User: What is the target, and where does the binder sit?

Model: The target is a nitroreductase from Mycobacteriaceae. The binder, an 83-residue minibinder, sits on an arginine-rich surface made mostly of loops and helices. All structures and binding changes here come from computation, not experiment.

User: The target sequence is: MSDQRVVQPSDQARDRHARTRVPIHPPIAARWSPRAFDRDAVVTYEQLIALLEAARWAATWGHRQPVRYVVGLRGTEAFATIAGLLRRGNSYAHAASALILVCADQGEDDRTALYSAVDAGAAIANMSVEAVARGLIAHPMAGFDVDGARTAFDLPDGLRPLAVVAAGALGDYAQVTPEIAERDGRPRERSPLEEIVLNWSGAWPSSGAGFPQLAELGDDPVVEQ

The starting binder, our first template, is: VSLSIEEILDIIDDMIEEILEGYGVSESDYVTNAATLSEGMSDEDRELLKFLFRLRDELEGLDPDDPDARNFDDPPPRRRRRR

What happens in round one, when the binder changes threonine 32 to arginine, aspartate 57 to proline and aspartate 68 to asparagine?

Model: On the target, Thr32 rests against Tyr92 and Ala95, Asp57 pairs with Arg183, and Asp68 with Arg87. The mutations are predicted to destabilize the complex greatly, leaving no reliable pose. Crowding, proline in a helix or lost charge could each contribute. The template stays.

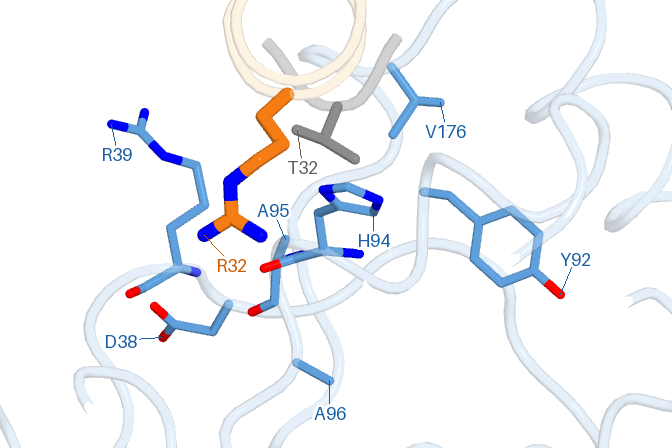
Threonine 32 to arginine, overlaid on the template's pose near Tyr92 and Ala95, with the old side chain gray, the new orange and target residues blue. The close-ups each come from a single predicted structure, whose polar contacts are dashed; a bond that most other predictions lack is treated as absent in the text.

User: What about asparagine 71 to aspartate?

Model: Asn71 hydrogen-bonds to the target's Asn90, Tyr92, His139 and Ala142 backbone. The mutation is predicted to stabilize the complex and enters the template. Asp71 keeps the His139 bond and forms a salt bridge with the target's Arg35, so adding charge without bulk probably helps.

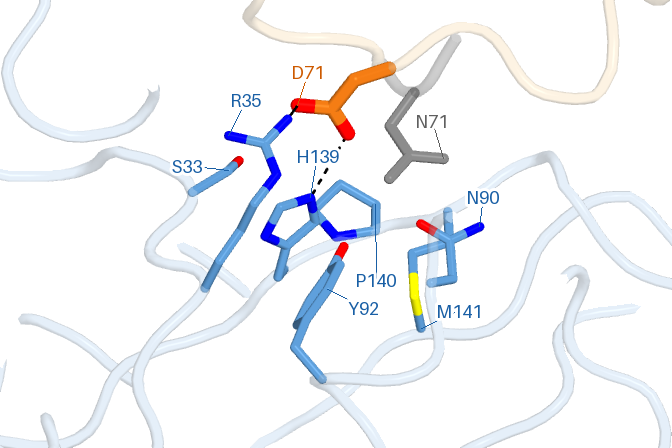
Asparagine 71 to aspartate, with the target's Arg35, Asn90 and His139.

User: And aspartate 29 to glutamate, arginine 54 to lysine and aspartate 73 to tyrosine?

Model: Asp29 has no lasting contact, Arg54 has a backbone hydrogen bond to the target's Glu179, and Asp73 binds the target's Arg31, Arg190 and Ser33. Strong destabilization is predicted, with no trustworthy pose, so the template stands. Losing Asp73's salt bridges is a plausible cause, though not isolated.

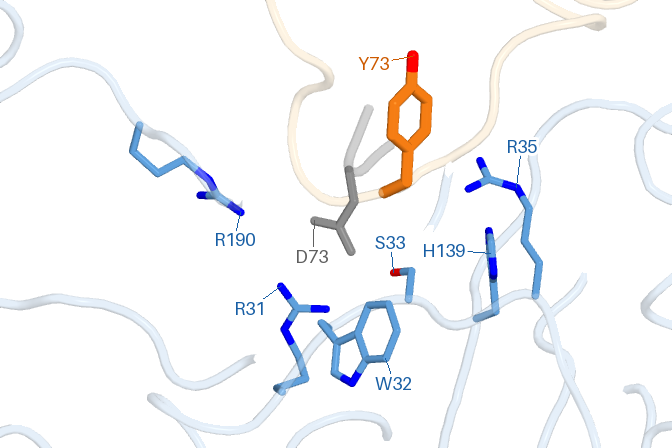
Aspartate 73 to tyrosine, with the target's Arg31, Ser33 and Arg190.

User: How does glutamate 27 to tyrosine fare?

Model: Glu27 lies against the target's Arg88. Tyrosine is predicted to stabilize the complex and is carried forward. It touches both Arg88 and Ser91, probably because a broad ring offers more packing surface. The binder's Glu17 also gains a salt bridge to Arg88.

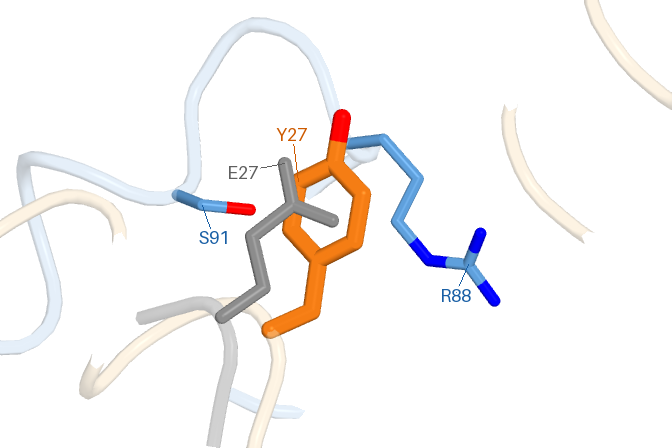
Glutamate 27 to tyrosine, with the target's Arg88 and Ser91.

User: What does phenylalanine 72 to tryptophan do?

Model: Phe72 sits on the target's Pro140, Met141 and Ala142. Predicted stability is essentially unchanged, so phenylalanine stays. Tryptophan also reaches the target's Ala163, but the smaller ring apparently covers this nonpolar patch well enough.

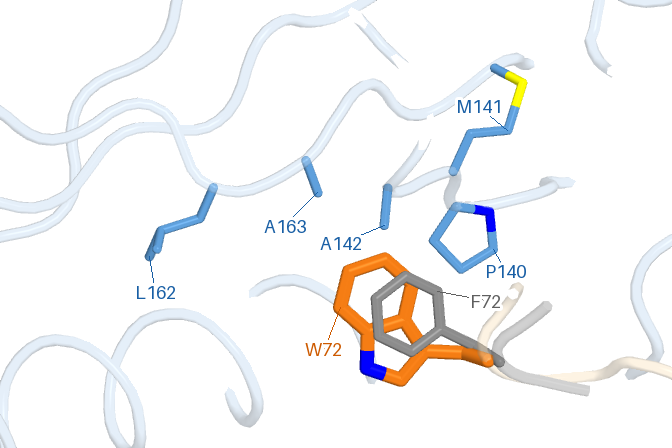
Phenylalanine 72 to tryptophan, with the target's Pro140, Met141, Ala142 and Ala163.

User: Next, aspartate 13 to tyrosine, aspartate 71 to glutamate and arginine 79 to histidine?

Model: Asp13 touches the target's Arg88, Asp71 binds its Arg35 and His139, and Arg79 has no regular partner. The set is predicted to destabilize the complex and is dropped. Tyr13 keeps Arg88 and bonds to the target's Gly89 backbone, Glu71 shifts to its Asn90, Ala142 and Gly143, and His79 stays free. Less charge near Arg88 may matter, but the effects cannot be separated.

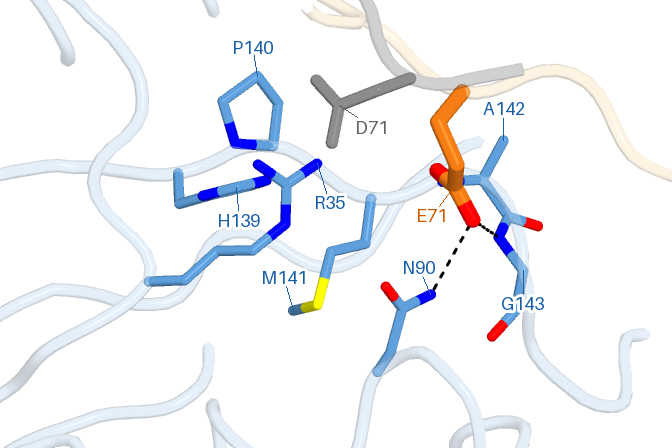
Aspartate 71 to glutamate, with the target's Arg35, Asn90, Ala142 and Gly143.

User: What about valine 31 to tyrosine, aspartate 71 to valine and aspartate 74 to threonine?

Model: Val31 touches the target's Ser91 and Tyr92 and bonds backbone to backbone with its Thr177. Both aspartates pair with the target's Arg35, and Asp74 also with Arg183. The prediction is a much less stable complex, so the template holds. Tyr31 adds contacts with the target's Gly89 and Ile180, but Val71 and Thr74 disengage. Stripping the loop's acids is the likeliest explanation.

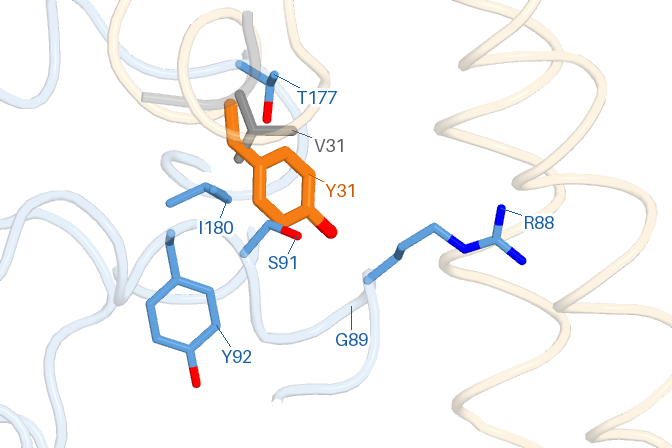
Valine 31 to tyrosine, with the target's Ser91, Tyr92, Thr177 and Ile180.

User: And glycine 61 to aspartate?

Model: Gly61 makes no consistent contact. The mutation is predicted to leave stability about level and is not kept. Asp61 does form salt bridges with the target's Arg183 and Arg186; perhaps exposed ion pairs barely repay the cost of shedding water.

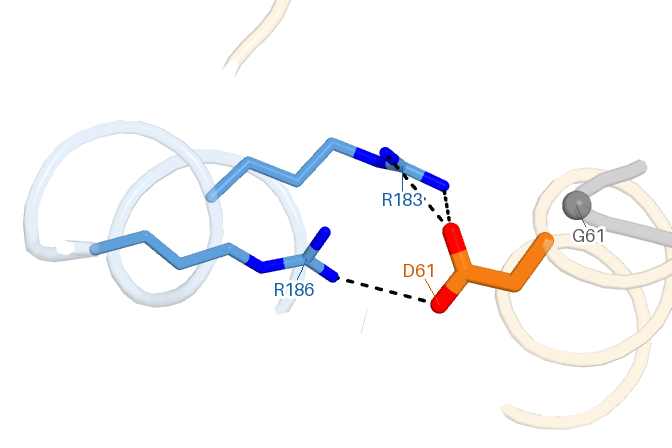
Glycine 61 to aspartate, with the target's Arg183 and Arg186.

User: Does arginine 79 to lysine change anything?

Model: Arg79 has no settled contact with the target. No real change is predicted, and arginine remains. Lysine finds no partner either and preserves the charge, which probably explains it.

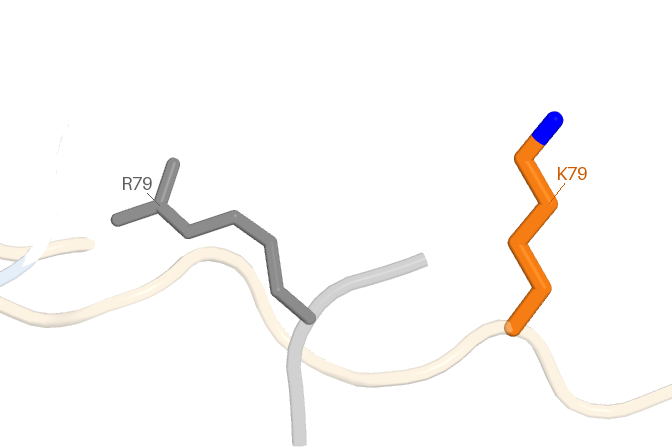
Arginine 79 to lysine, with the earlier binder overlaid on the new pose and no target residue close enough to draw.

User: What about aspartate 57 to serine, glycine 61 to aspartate and proline 75 to asparagine?

Model: Asp57 touches the target's Glu179 and pairs with Arg186, but lies near the like-charged Glu182. Gly61 is free, and Pro75 grazes the target's Pro187. Together the mutations are predicted to stabilize the complex, and all enter the template.

Ser57 hydrogen-bonds to the target's Arg183, Asn75 to that residue's backbone, and Asp61 pairs with Arg183 and Arg186. The binder's Asp71 trades Arg35 and His139 for Asn90. Moving the acid away from Glu182 may ease repulsion while still serving the arginines. Asp61 alone made no difference, so the gain seems to need at least one of the other mutations.

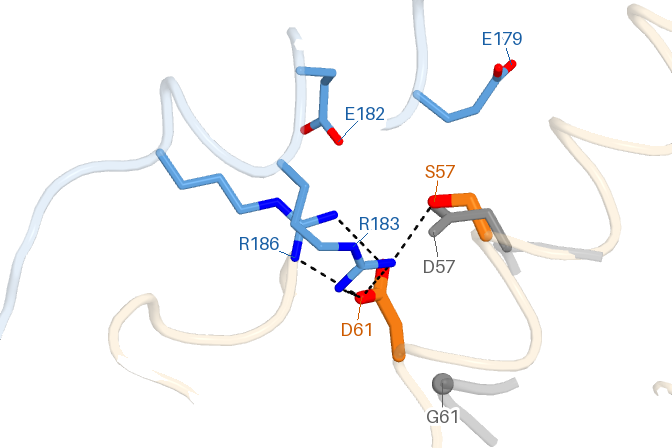
Aspartate 57 to serine and glycine 61 to aspartate, with the target's Glu179, Glu182, Arg183 and Arg186.

User: How about tyrosine 27 to valine?

Model: Tyr27 leans on the target's Arg88 and Ser91. Valine is predicted to destabilize the complex, so tyrosine stays. Val27 loses Arg88 and only brushes Ser91. Since glutamate also trailed tyrosine, this position seems to reward reach and a broad face.

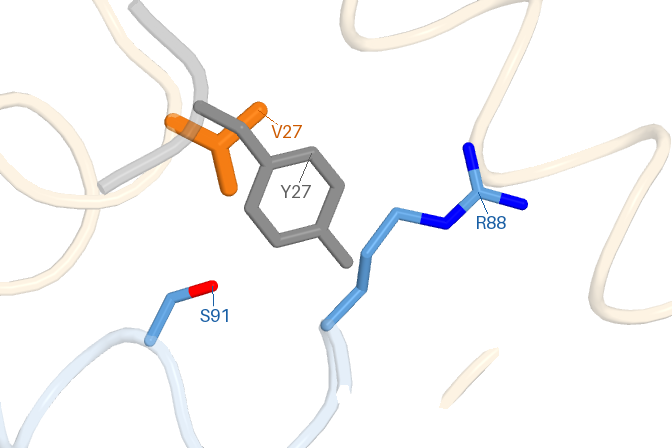
Tyrosine 27 to valine, with the target's Arg88 and Ser91.

User: And aspartate 74 to serine?

Model: In the current template, Asp74 pairs with the target's Arg31 and Arg190, touches Trp32 and hydrogen-bonds to Ser33. Destabilization is predicted, and aspartate is retained. Ser74 holds none of these contacts, although the binder's Asp73 picks up Arg31. Threonine also disengaged here, suggesting that a hydroxyl cannot replace the charge.

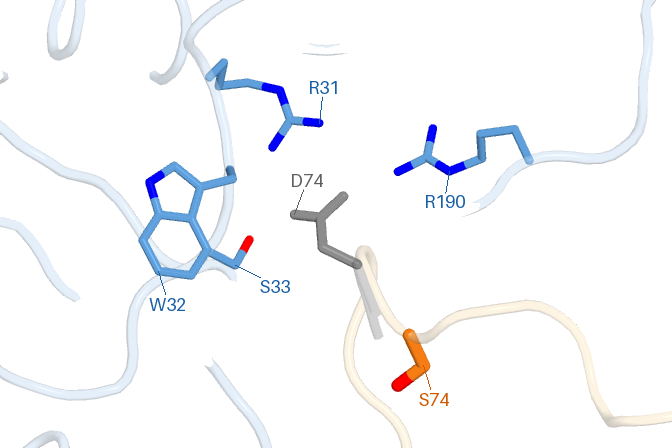
Aspartate 74 to serine, with the target's Arg31, Trp32, Ser33 and Arg190.

User: What comes of leucine 9 to isoleucine?

Model: Leu9 is off the interface. The complex is predicted to be about as stable as before, and the template is unchanged. Ile9 also misses the target, so this conservative swap probably has little to act on.

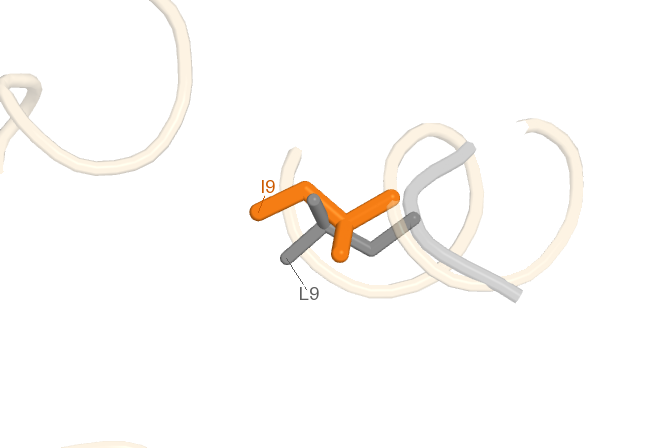
Leucine 9 to isoleucine, with no target residue close enough to draw.

User: And proline 76 to valine?

Model: Pro76 rests on the target's Glu189. The predicted effect is neutral, so proline stays. Val76 instead forms a backbone hydrogen bond with the target's Pro187, apparently an even trade.

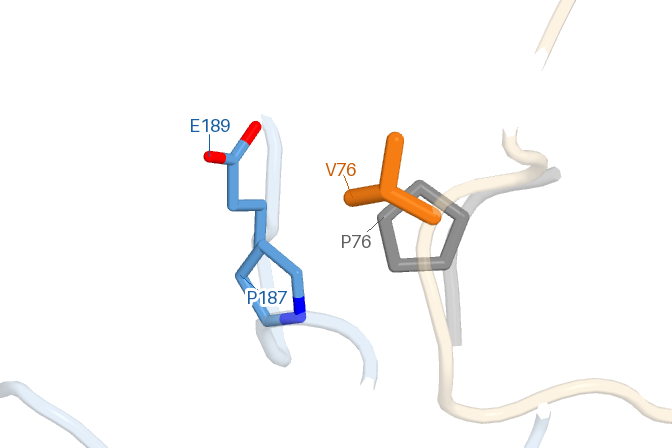
Proline 76 to valine, with the target's Pro187 and Glu189.

User: What about serine 28 to alanine, alanine 35 to glycine and phenylalanine 72 to tryptophan?

Model: Ser28 hydrogen-bonds to the target's His94, Ala35 touches its Gln175 and bonds to that backbone, and Phe72 covers its Pro140 to Ala142. This round is predicted to destabilize the complex and is discarded. Ala28 loses the hydrogen bond, Gly35 keeps only the backbone bond, and Trp72 again reaches Ala163. Tryptophan alone was neutral on an earlier template, which points toward the other mutations, including glycine's tendency to loosen helices.

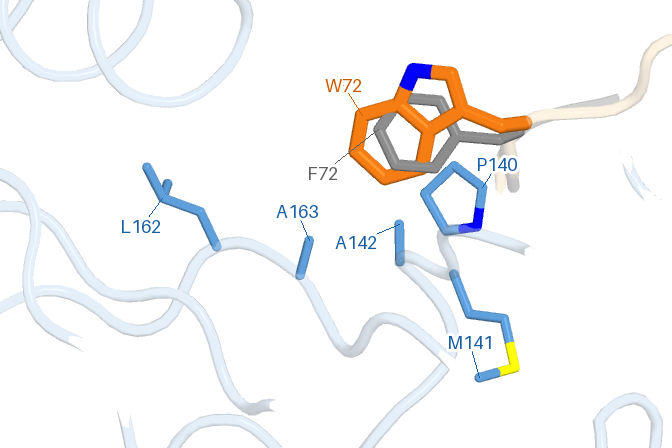
Phenylalanine 72 to tryptophan, with the target's Pro140, Met141, Ala142 and Ala163.

User: Which design is best overall?

Model: The round ten template, carrying Tyr27, Ser57, Asp61, Asp71 and Asn75. It is predicted to form a far more stable complex than the start, with a confidently modelled interface.

Its sequence is: VSLSIEEILDIIDDMIEEILEGYGVSYSDYVTNAATLSEGMSDEDRELLKFLFRLRSELEDLDPDDPDARDFDDNPPRRRRRR

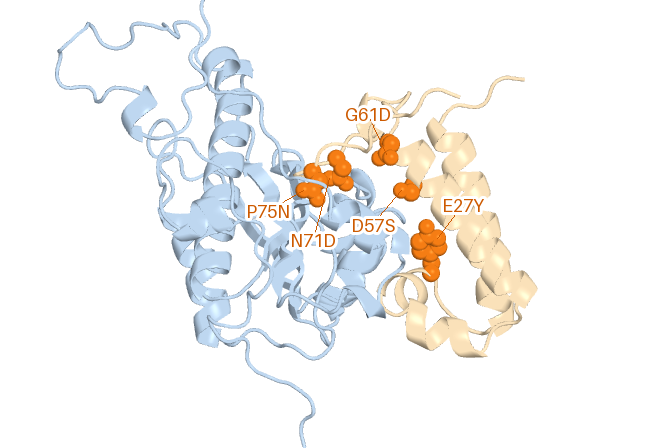
The final complex, with the target pale blue, the binder pale orange and side chains that differ from the start as orange spheres.

User: So what does this target want from a binder?

Model: The predictions favor well-placed acids facing its arginines. The binder's Asp74 engages the target's Arg31 and Arg190, Asp73 meets Arg35, and acids on the first helix surround Arg88. Aspartate also suits binder position 71, finally lying by the target's Asn90 and Ala142. Near the target's Arg183 and Arg186, the binder's Ser57, Asp61 and Asn75 are favored as a group.

For packing, the predictions favor tyrosine at binder position 27, against the target's Arg88 and Ser91, and accept either phenylalanine or tryptophan at 72. The binder's Ser28 bonds to the target's His94, while the backbone at positions 31, 34 and 35 holds the target's Thr177 and Gln175.

Avoid shrinking position 27 or removing the charge at 74. On evidence from combined mutations only, also be wary of neutralizing 71 or 73, putting proline at 57, or trimming 28 and 35.